# Nanobody side chains at the NusB interface

The target is the transcription antitermination protein NusB from Ureaplasma.

Target sequence: MKQVLSQRQKRIKLFQFIYSYIMYKVDHQRALDRAVEMFSEGLDWLPAAEYYLENQKTLVTEIQPYLKDGWIWERLPYAEQALMLAILSESKTLKTPKSIIINEAVEIIKDFCDLKSYKYINSVLDAILK

Starting nanobody (both chains numbered sequentially): QVQLQESGGGSVQAGGSLTLSCAASGYTDSIKLMGWFRQAPGKENEGVAAIRISDGFTTYADSVKGRFTISRDNAKDTVYLRMNSLKPEDTAIYYCASFAIDRARGRLYSYWGQGTQVTVSS

Modelled complex:
């Protein structure tokens, strides 16, 4: 049975797209091509990738007030940066309910982030999601 | 700028067929991917089918695979969604979308049609 890409799998794909962009400092023109290539499957999530590429700085500006005192965005691990950016981009485009997004963020933390980051990421997401 | 015009929606009995079309106009040379989305009442927007312009590669949601076919008329910048063996669950507003890269501005743009209703009666 061919598996339908679940919303979780597509969310992880968006996280990986953003993580790779940040970590490897992908050329922006190359990132546009990669978005089309990666999201030709999982088409319903291409708008979230588009939103991220267009709104990167704005998204950071929206997150930054909710970081713990003394924390600087640029010093956060890239996986945590990518997670928050992916989740906020999903929220802005796919309208996934907040309770579902927060539960799904935990699963990404387990697989891709330091598990000790759970509480602070959850707190930030709870504050920025509607 | 790209404009999309859908047509072909309507009502049909379960087991029937419809073909949707979507004509693109404007700056269509920048389009890299075209596809169909649908939204049923109370449900999230679902990507149904897509065709990549560069090589004609097609993808489908598992719920429609084997029943729906996306194709493109290269000469007319038009994509079609042939829907066979329709089920009540296929009832939705269907939206055509195109995804274009503007190299000069460094942006990926999405363009969307107004939507066309498809209703499948049991």
């Amino acid at each position: 049975m061919k598996q339908v890409l679940s919303q979780r799998q597509k969310r992880i794909k968006l996280f990986q797209f953003i993580y790779s962009y940040i970590m490897y400092k992908v050329d922006h023109q190359r990132a546009l091509d990669r978005a089309v290539e990666m999201f030709s499957e999982g088409l319903d999530w291409l708008p979230a990738a588009e939103y991220y590429l267009e709104n990167q700085k704005t998204l950071v500006t929206e997150i930054q007030p909710y970081l713990k005192d003394g924390w600087i965005w640029e010093r956060l691990p890239y996986a945590e940066q990518a997670l928050m950016l992916a989740i906020l981009s999903e929220s802005k485009t796919l309208k996934t309910p907040k309770s579902i997004i927060i539960n799904e963020a935990v699963e990404i933390i387990k697989d891709f982030c330091d598990l000790k980051s759970y509480k602070y990421i959850n707190s930030v997401l709870d504050a920025i999601l509607k | 700028q790209v404009q999309l015009q859908e047509s072909g929606g309507g009502s049909v009995q379960a087991g029937g067929s419809l073909t949707l079309s979507c004509a693109a106009s404007g700056y269509t040379d920048s389009i890299k991917l075209m596809g169909w989305f649908r939204q049923a009442p109370g449900k999230e927007n679902e990507g149904v089918a897509a065709i990549r312009i560069s090589d004609g590669f097609t993808t489908y949601a598992d719920s429609v695979k084997g029943r729906f076919t996306i194709s493109r008329d290269n000469a007319k910048d038009t994509v079609y969604l042939r829907m066979n063996s329709l089920k009540p669950e296929d009832t939705a507003i269907y939206y055509c979308a195109s995804f274009a890269i503007d190299r000069a501005r460094g942006r990926l743009y999405s363009y969307w049609g107004q939507g066309t209703q498809v209703t499948v009666s049991s």

All structures and outcomes here are computed predictions, and none has been checked at the bench.

## CDR3 and the NusB helices

With L108V in place, the nanobody is predicted to bind NusB less well. Its CDR3 leucine rests against target L46 and E50, whereas valine keeps only E50. Binder R107 gains a salt bridge to that glutamate, but binder S110 loses its backbone hydrogen bond to it. Valine is probably too short for this spot, and the starting sequence remains the working design.

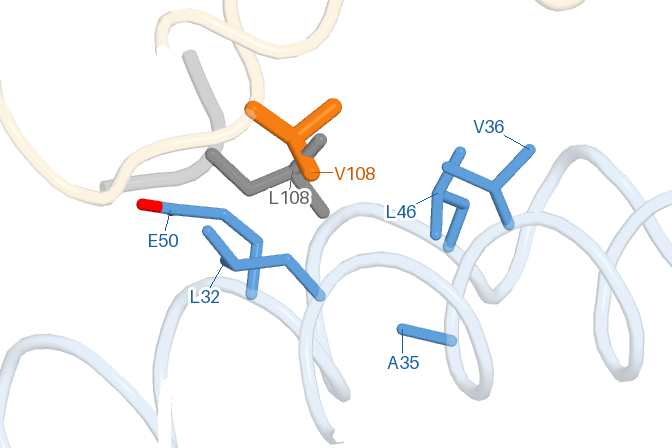
L108V near target L46 and E50, with the old side chain gray, the new one orange and target residues blue. In every panel, a dashed line is a polar contact in that particular model; a bond that most other predictions lack is treated as absent in the text.

Consider F99A, which raises the predicted affinity. The phenylalanine lies against target L43, L46 and P47, while alanine only grazes V36, L43 and L46. The pose shifts, binder A50 leaves target L43, and binder T59 loses its hydrogen bond to the target S40 backbone. These losses don't explain the gain, though removing the ring may let the nanobody settle more comfortably. F99A joins the working design.

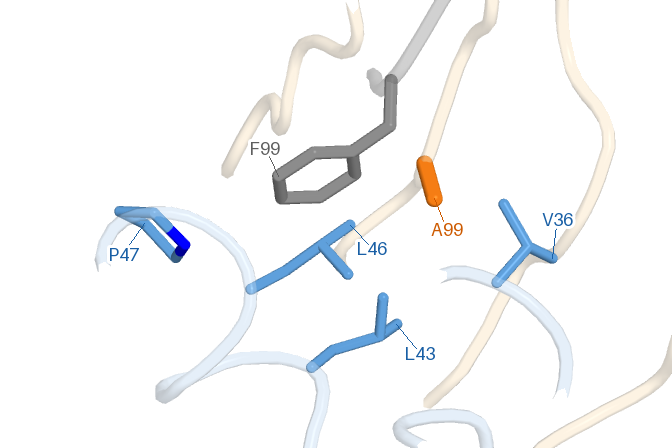
F99A beside target V36, L43, L46 and P47.

The G106E variant's computed affinity falls sharply. The glycine's backbone hydrogen-bonds to target H28, but with glutamate there is no reliable binding arrangement to inspect. Glycine allows backbone angles that other residues find costly, so the loop may need that freedom. The working design keeps G106.

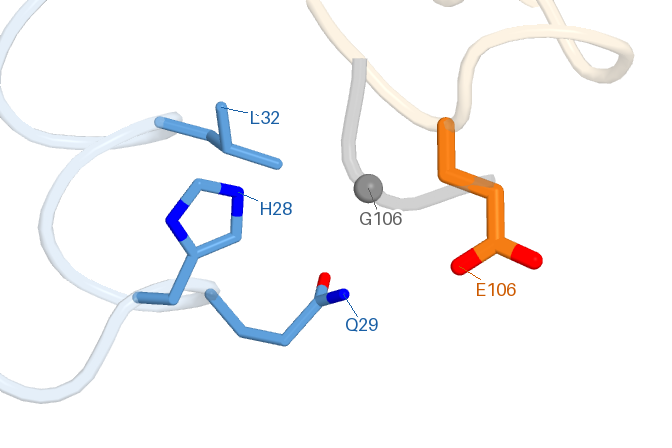
G106E overlaid on the earlier pose, near target H28, Q29 and L32.

With G35H, I101L and S110E together, the nanobody is expected to bind far worse. Beforehand, binder I101 sits against target L32 and V36, G35 in CDR1 skims target L43, and S110 skims target L46 and P47. The variant cannot be placed with confidence. Added bulk or charge near these nonpolar residues could be responsible, as could the altered branching at 101. None of the replacements is kept.

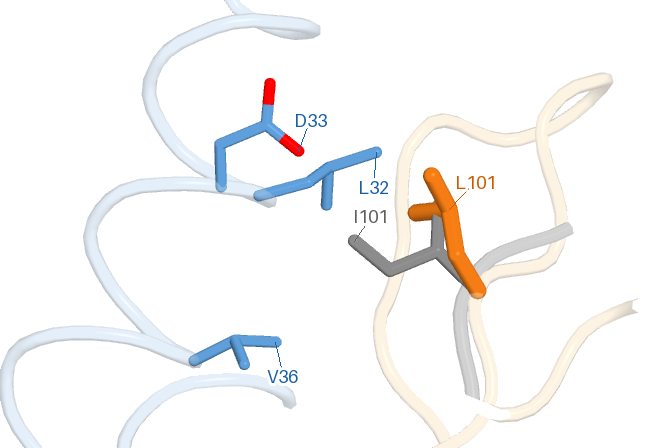
I101L overlaid on the earlier pose, with target L32, D33 and V36.

Take R103Q, G106Y and Y109L: relative to the working design, predicted affinity is much lower. Binder R103 has hydrogen bonds to target Q29 and a salt bridge to D33, while glutamine manages only a faint contact with Q29. Binder Y106 retains the backbone bond to target H28 and also leans on that residue, and position 109 loses its slight contact with target L46. Losing the arginine's polar network is a plausible cause, although the variant doesn't isolate it. All three are dropped.

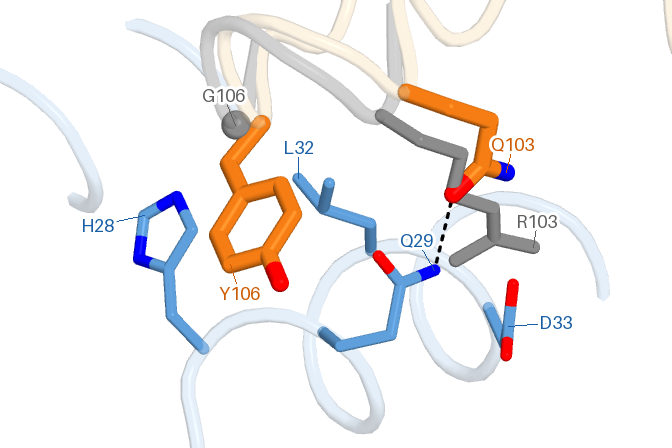
G106Y and R103Q alongside target H28, Q29, L32 and D33.

The variant combining I101T and L108I shows a steep decrease in modelled affinity. In the working design, I101 covers target L32 and V36, and L108 covers target L46 and E50. No trustworthy pose emerges afterwards. Threonine would put a hydroxyl against a greasy patch, but this result alone cannot separate the replacements. The working design stays as it is.

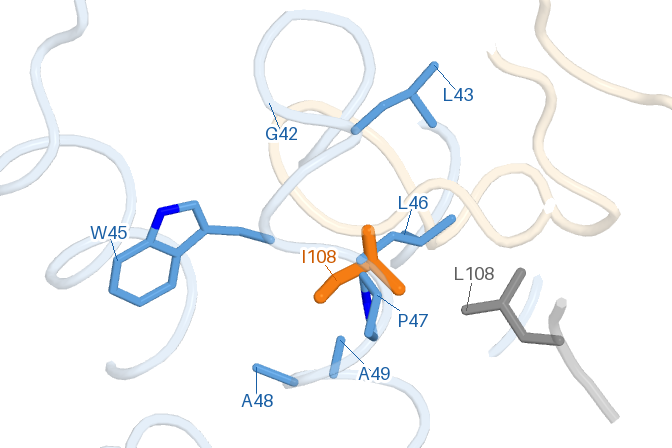
L108I overlaid on the earlier pose, with target residues G42, L43 and W45 through A49.

With L108I and S110T, the nanobody is predicted to bind better. Binder I108 keeps target L46 and E50, reaches L32 and adds a backbone hydrogen bond to E50. Binder T110 settles on target P47, which serine only brushed, and binder R107 now lies against target E50. Both replacements are carried forward and share the credit. Since isoleucine is acceptable at 108 here, I101T becomes the likelier culprit in the previous variant.

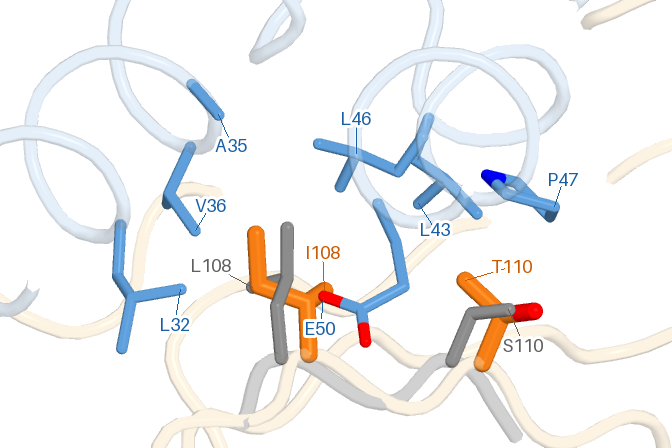
L108I and S110T among target L32, L46, P47 and E50.

## CDR2 and the NusB loops

Consider A50Y, F57V and Y109Q, which together raise the computed affinity. Binder A50 hardly reaches target S40, but tyrosine spans V4, E41 and L43. Binder V57 contacts target K2 as the phenylalanine did, and neither residue at 109 has a lasting contact.

Nearby, binder T58 gains a backbone-to-backbone hydrogen bond with target K2, and binder T59 picks up target Q3. On the other side of the ledger, binder R52 comes close to the similarly charged target K2, and binder W112 loses target D44. The tyrosine may fill a gap and help engage the target's N-terminus, though its share isn't isolated. All three enter the working design.

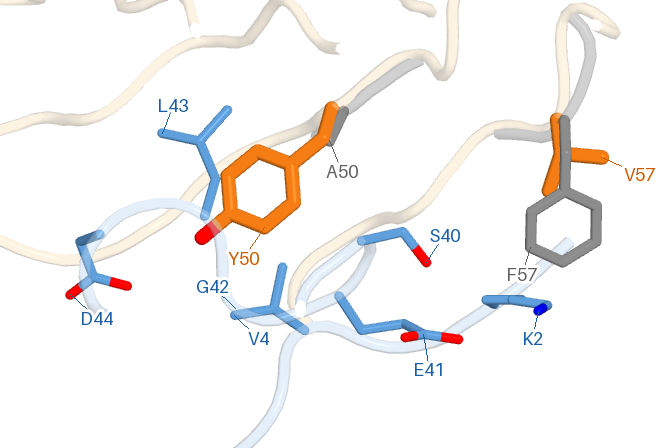
A50Y and F57V with target K2, V4, E41 and L43.

## CDR3 beside the acidic patch

The R107N variant's predicted affinity is about unchanged. The arginine lies along target E50 and E54 and forms salt bridges with them, whereas asparagine makes only glancing contact with those residues and L32. The contacts alone would suggest a loss. Perhaps these salt bridges barely repay the cost of shedding water and ordering a long side chain. R107 stays.

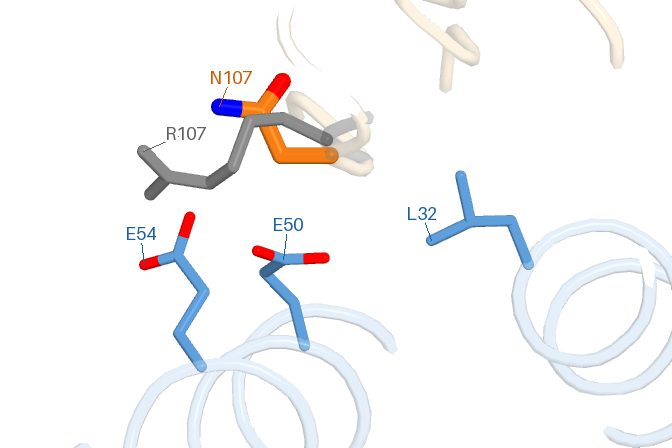
R107N near target L32, E50 and E54.

## CDR1 and CDR2 around target V36 and S40

With L33Y in CDR1, the nanobody is expected to bind much more weakly. Both side chains contact target V36, S40 and L43, but in the variant binder R52 loses its hydrogen bond to S40. The larger ring may crowd the site and disturb that neighbouring bond. The working design retains leucine.

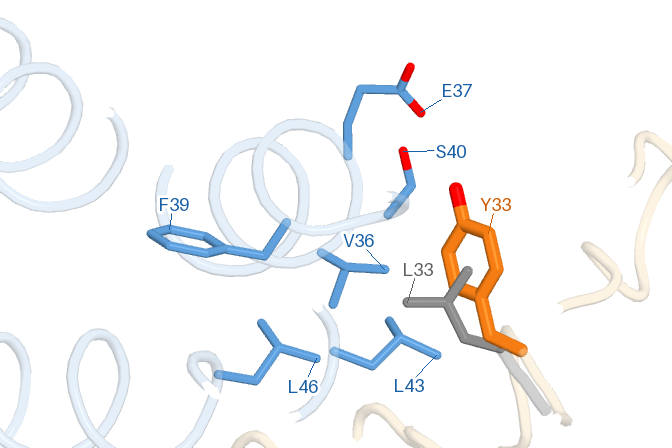
L33Y against target V36, S40 and L43.

Take Y50A with R52V: modelled affinity is lower than the working design's. Returning to alanine gives up the tyrosine's contacts with target V4, E41 and L43. Valine removes the charge conflict with target K2, but also the hydrogen bond to S40, which both new residues merely graze. Binder W112 regains target D44, apparently without making up the difference. Either replacement could be responsible, and neither is kept.

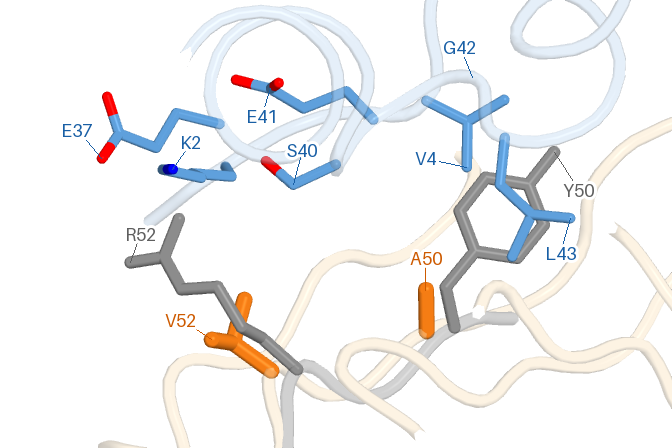
Y50A and R52V near target K2, V4, S40, E41 and L43.

The variant carrying R52L and T59A shows a large decrease in predicted affinity. Leucine cannot make the arginine's hydrogen bond to target S40 and only skims V36 and S40. Binder T59 contacts target K2, Q3, V4 and E41, of which alanine keeps just K2 and E41. Binder A61 also loses target V4, although binder Y50 gains target G42. Loosening the hold on both the N-terminus and the S40 loop could explain the size of the drop. The pair is discarded.

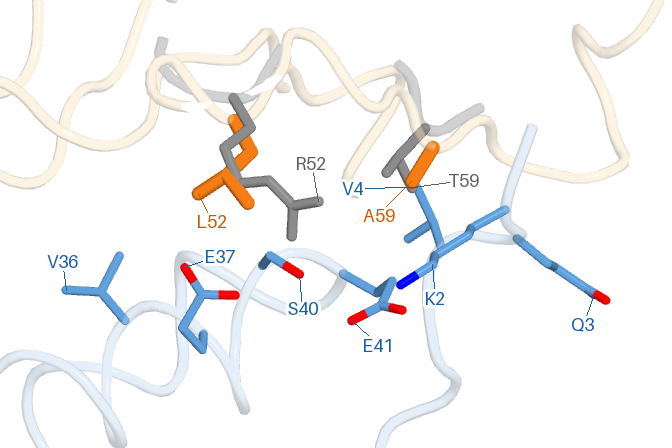
T59A and R52L with target K2, Q3, V4, S40 and E41.

With L33I, R52I and T58S in place, the nanobody is predicted to bind worse. Binder I33 preserves the contacts with target V36, S40 and L43. Binder I52 rests on target S40 without hydrogen-bonding to it, and binder S58 loses the backbone pairing with target K2, leaving a faint contact. The working design is unchanged. Every nonpolar replacement of R52 has accompanied a decline, suggesting that its hydrogen bond outweighs the nearby like charge, but each came with other changes.

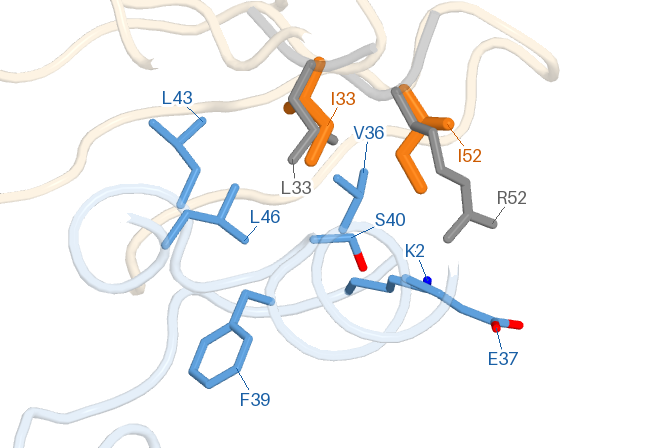
L33I and R52I beside target K2, V36, S40 and L43.

## CDR3 and CDR1 along target H28 to V36

Consider G106S with I108D in CDR3: computed affinity falls far below that of the working design. There, binder G106 makes its backbone hydrogen bond to target H28, and binder I108 nestles among target L32, V36, L46 and E50, with a backbone bond to E50. The variant has no dependable pose. Aspartate would bring a negative charge into a largely nonpolar site next to a glutamate, which is probably costly. Serine may contribute too, since every variant lacking G106 has fared badly. Neither replacement is kept.

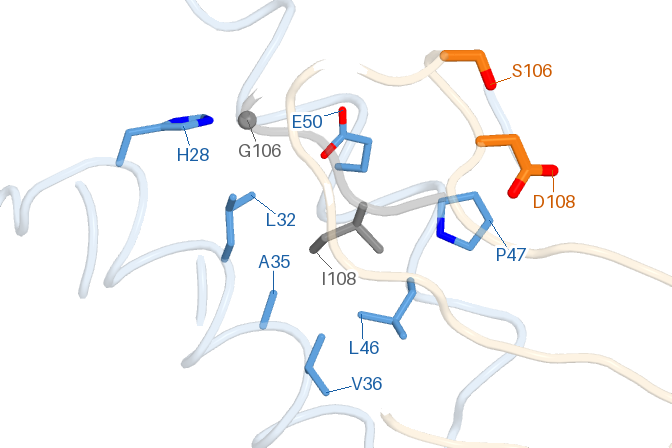
I108D and G106S overlaid on the earlier pose, with target H28, L32, V36, L46 and E50.

The K32A variant's predicted affinity stays roughly where it was. At this CDR1 position, alanine contacts target V36 just as lysine does, so the long chain and its charge seem to add little. The working design keeps K32.

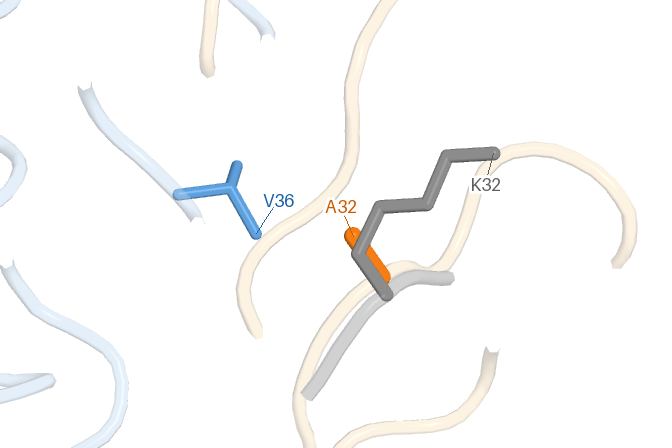
K32A beside target V36.

## The whole interface

The best design overall carries A50Y, F57V, F99A, L108I, Y109Q and S110T. It is predicted to bind far better than the starting nanobody, and its interface is modelled with confidence.

Final nanobody: QVQLQESGGGSVQAGGSLTLSCAASGYTDSIKLMGWFRQAPGKENEGVAYIRISDGVTTYADSVKGRFTISRDNAKDTVYLRMNSLKPEDTAIYYCASAAIDRARGRIQTYWGQGTQVTVSS

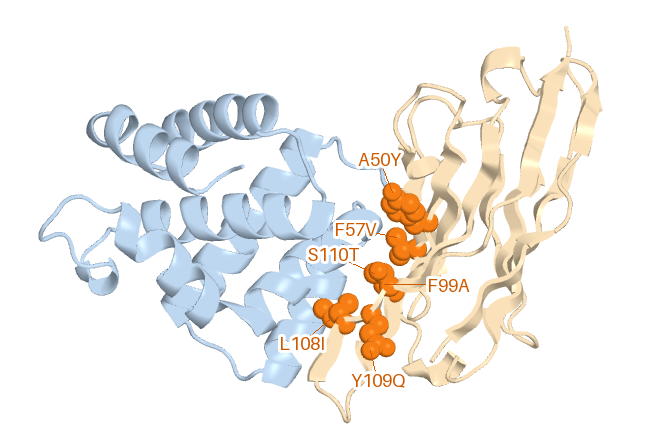
The final complex, with NusB pale blue, the nanobody pale orange and the side chains that differ from the start as orange spheres.

Along the NusB helices, the predictions favor branched nonpolar side chains over target L32, V36 and L46, supplied by binder I101 and I108, the latter introduced together with T110. Alanine does better than phenylalanine at binder position 99. At the edge of this patch, the favored designs keep R103 to engage target Q29 and D33, and glycine at 106 beside target H28.

Around the NusB loops, they favor leucine at binder position 33, tyrosine at 50 reaching target V4, E41 and L43, and a hydrogen-bonding arginine at 52 facing target S40. Binder T58, T59 and Y60 hold the target's N-terminus through backbone pairing and close contact. The evidence for these CDR2 residues, as for I101 and R103, comes from combined replacements, so their individual shares are uncertain. Binder K32 and R107 can each give up their charge at little predicted cost.

The predictions argue most directly against tyrosine at binder position 33, glutamate at 106 and the shorter valine at 108. Less directly, they discourage polar or charged side chains at 101 and 108, nonpolar ones at 52, and shortening T59 or R103.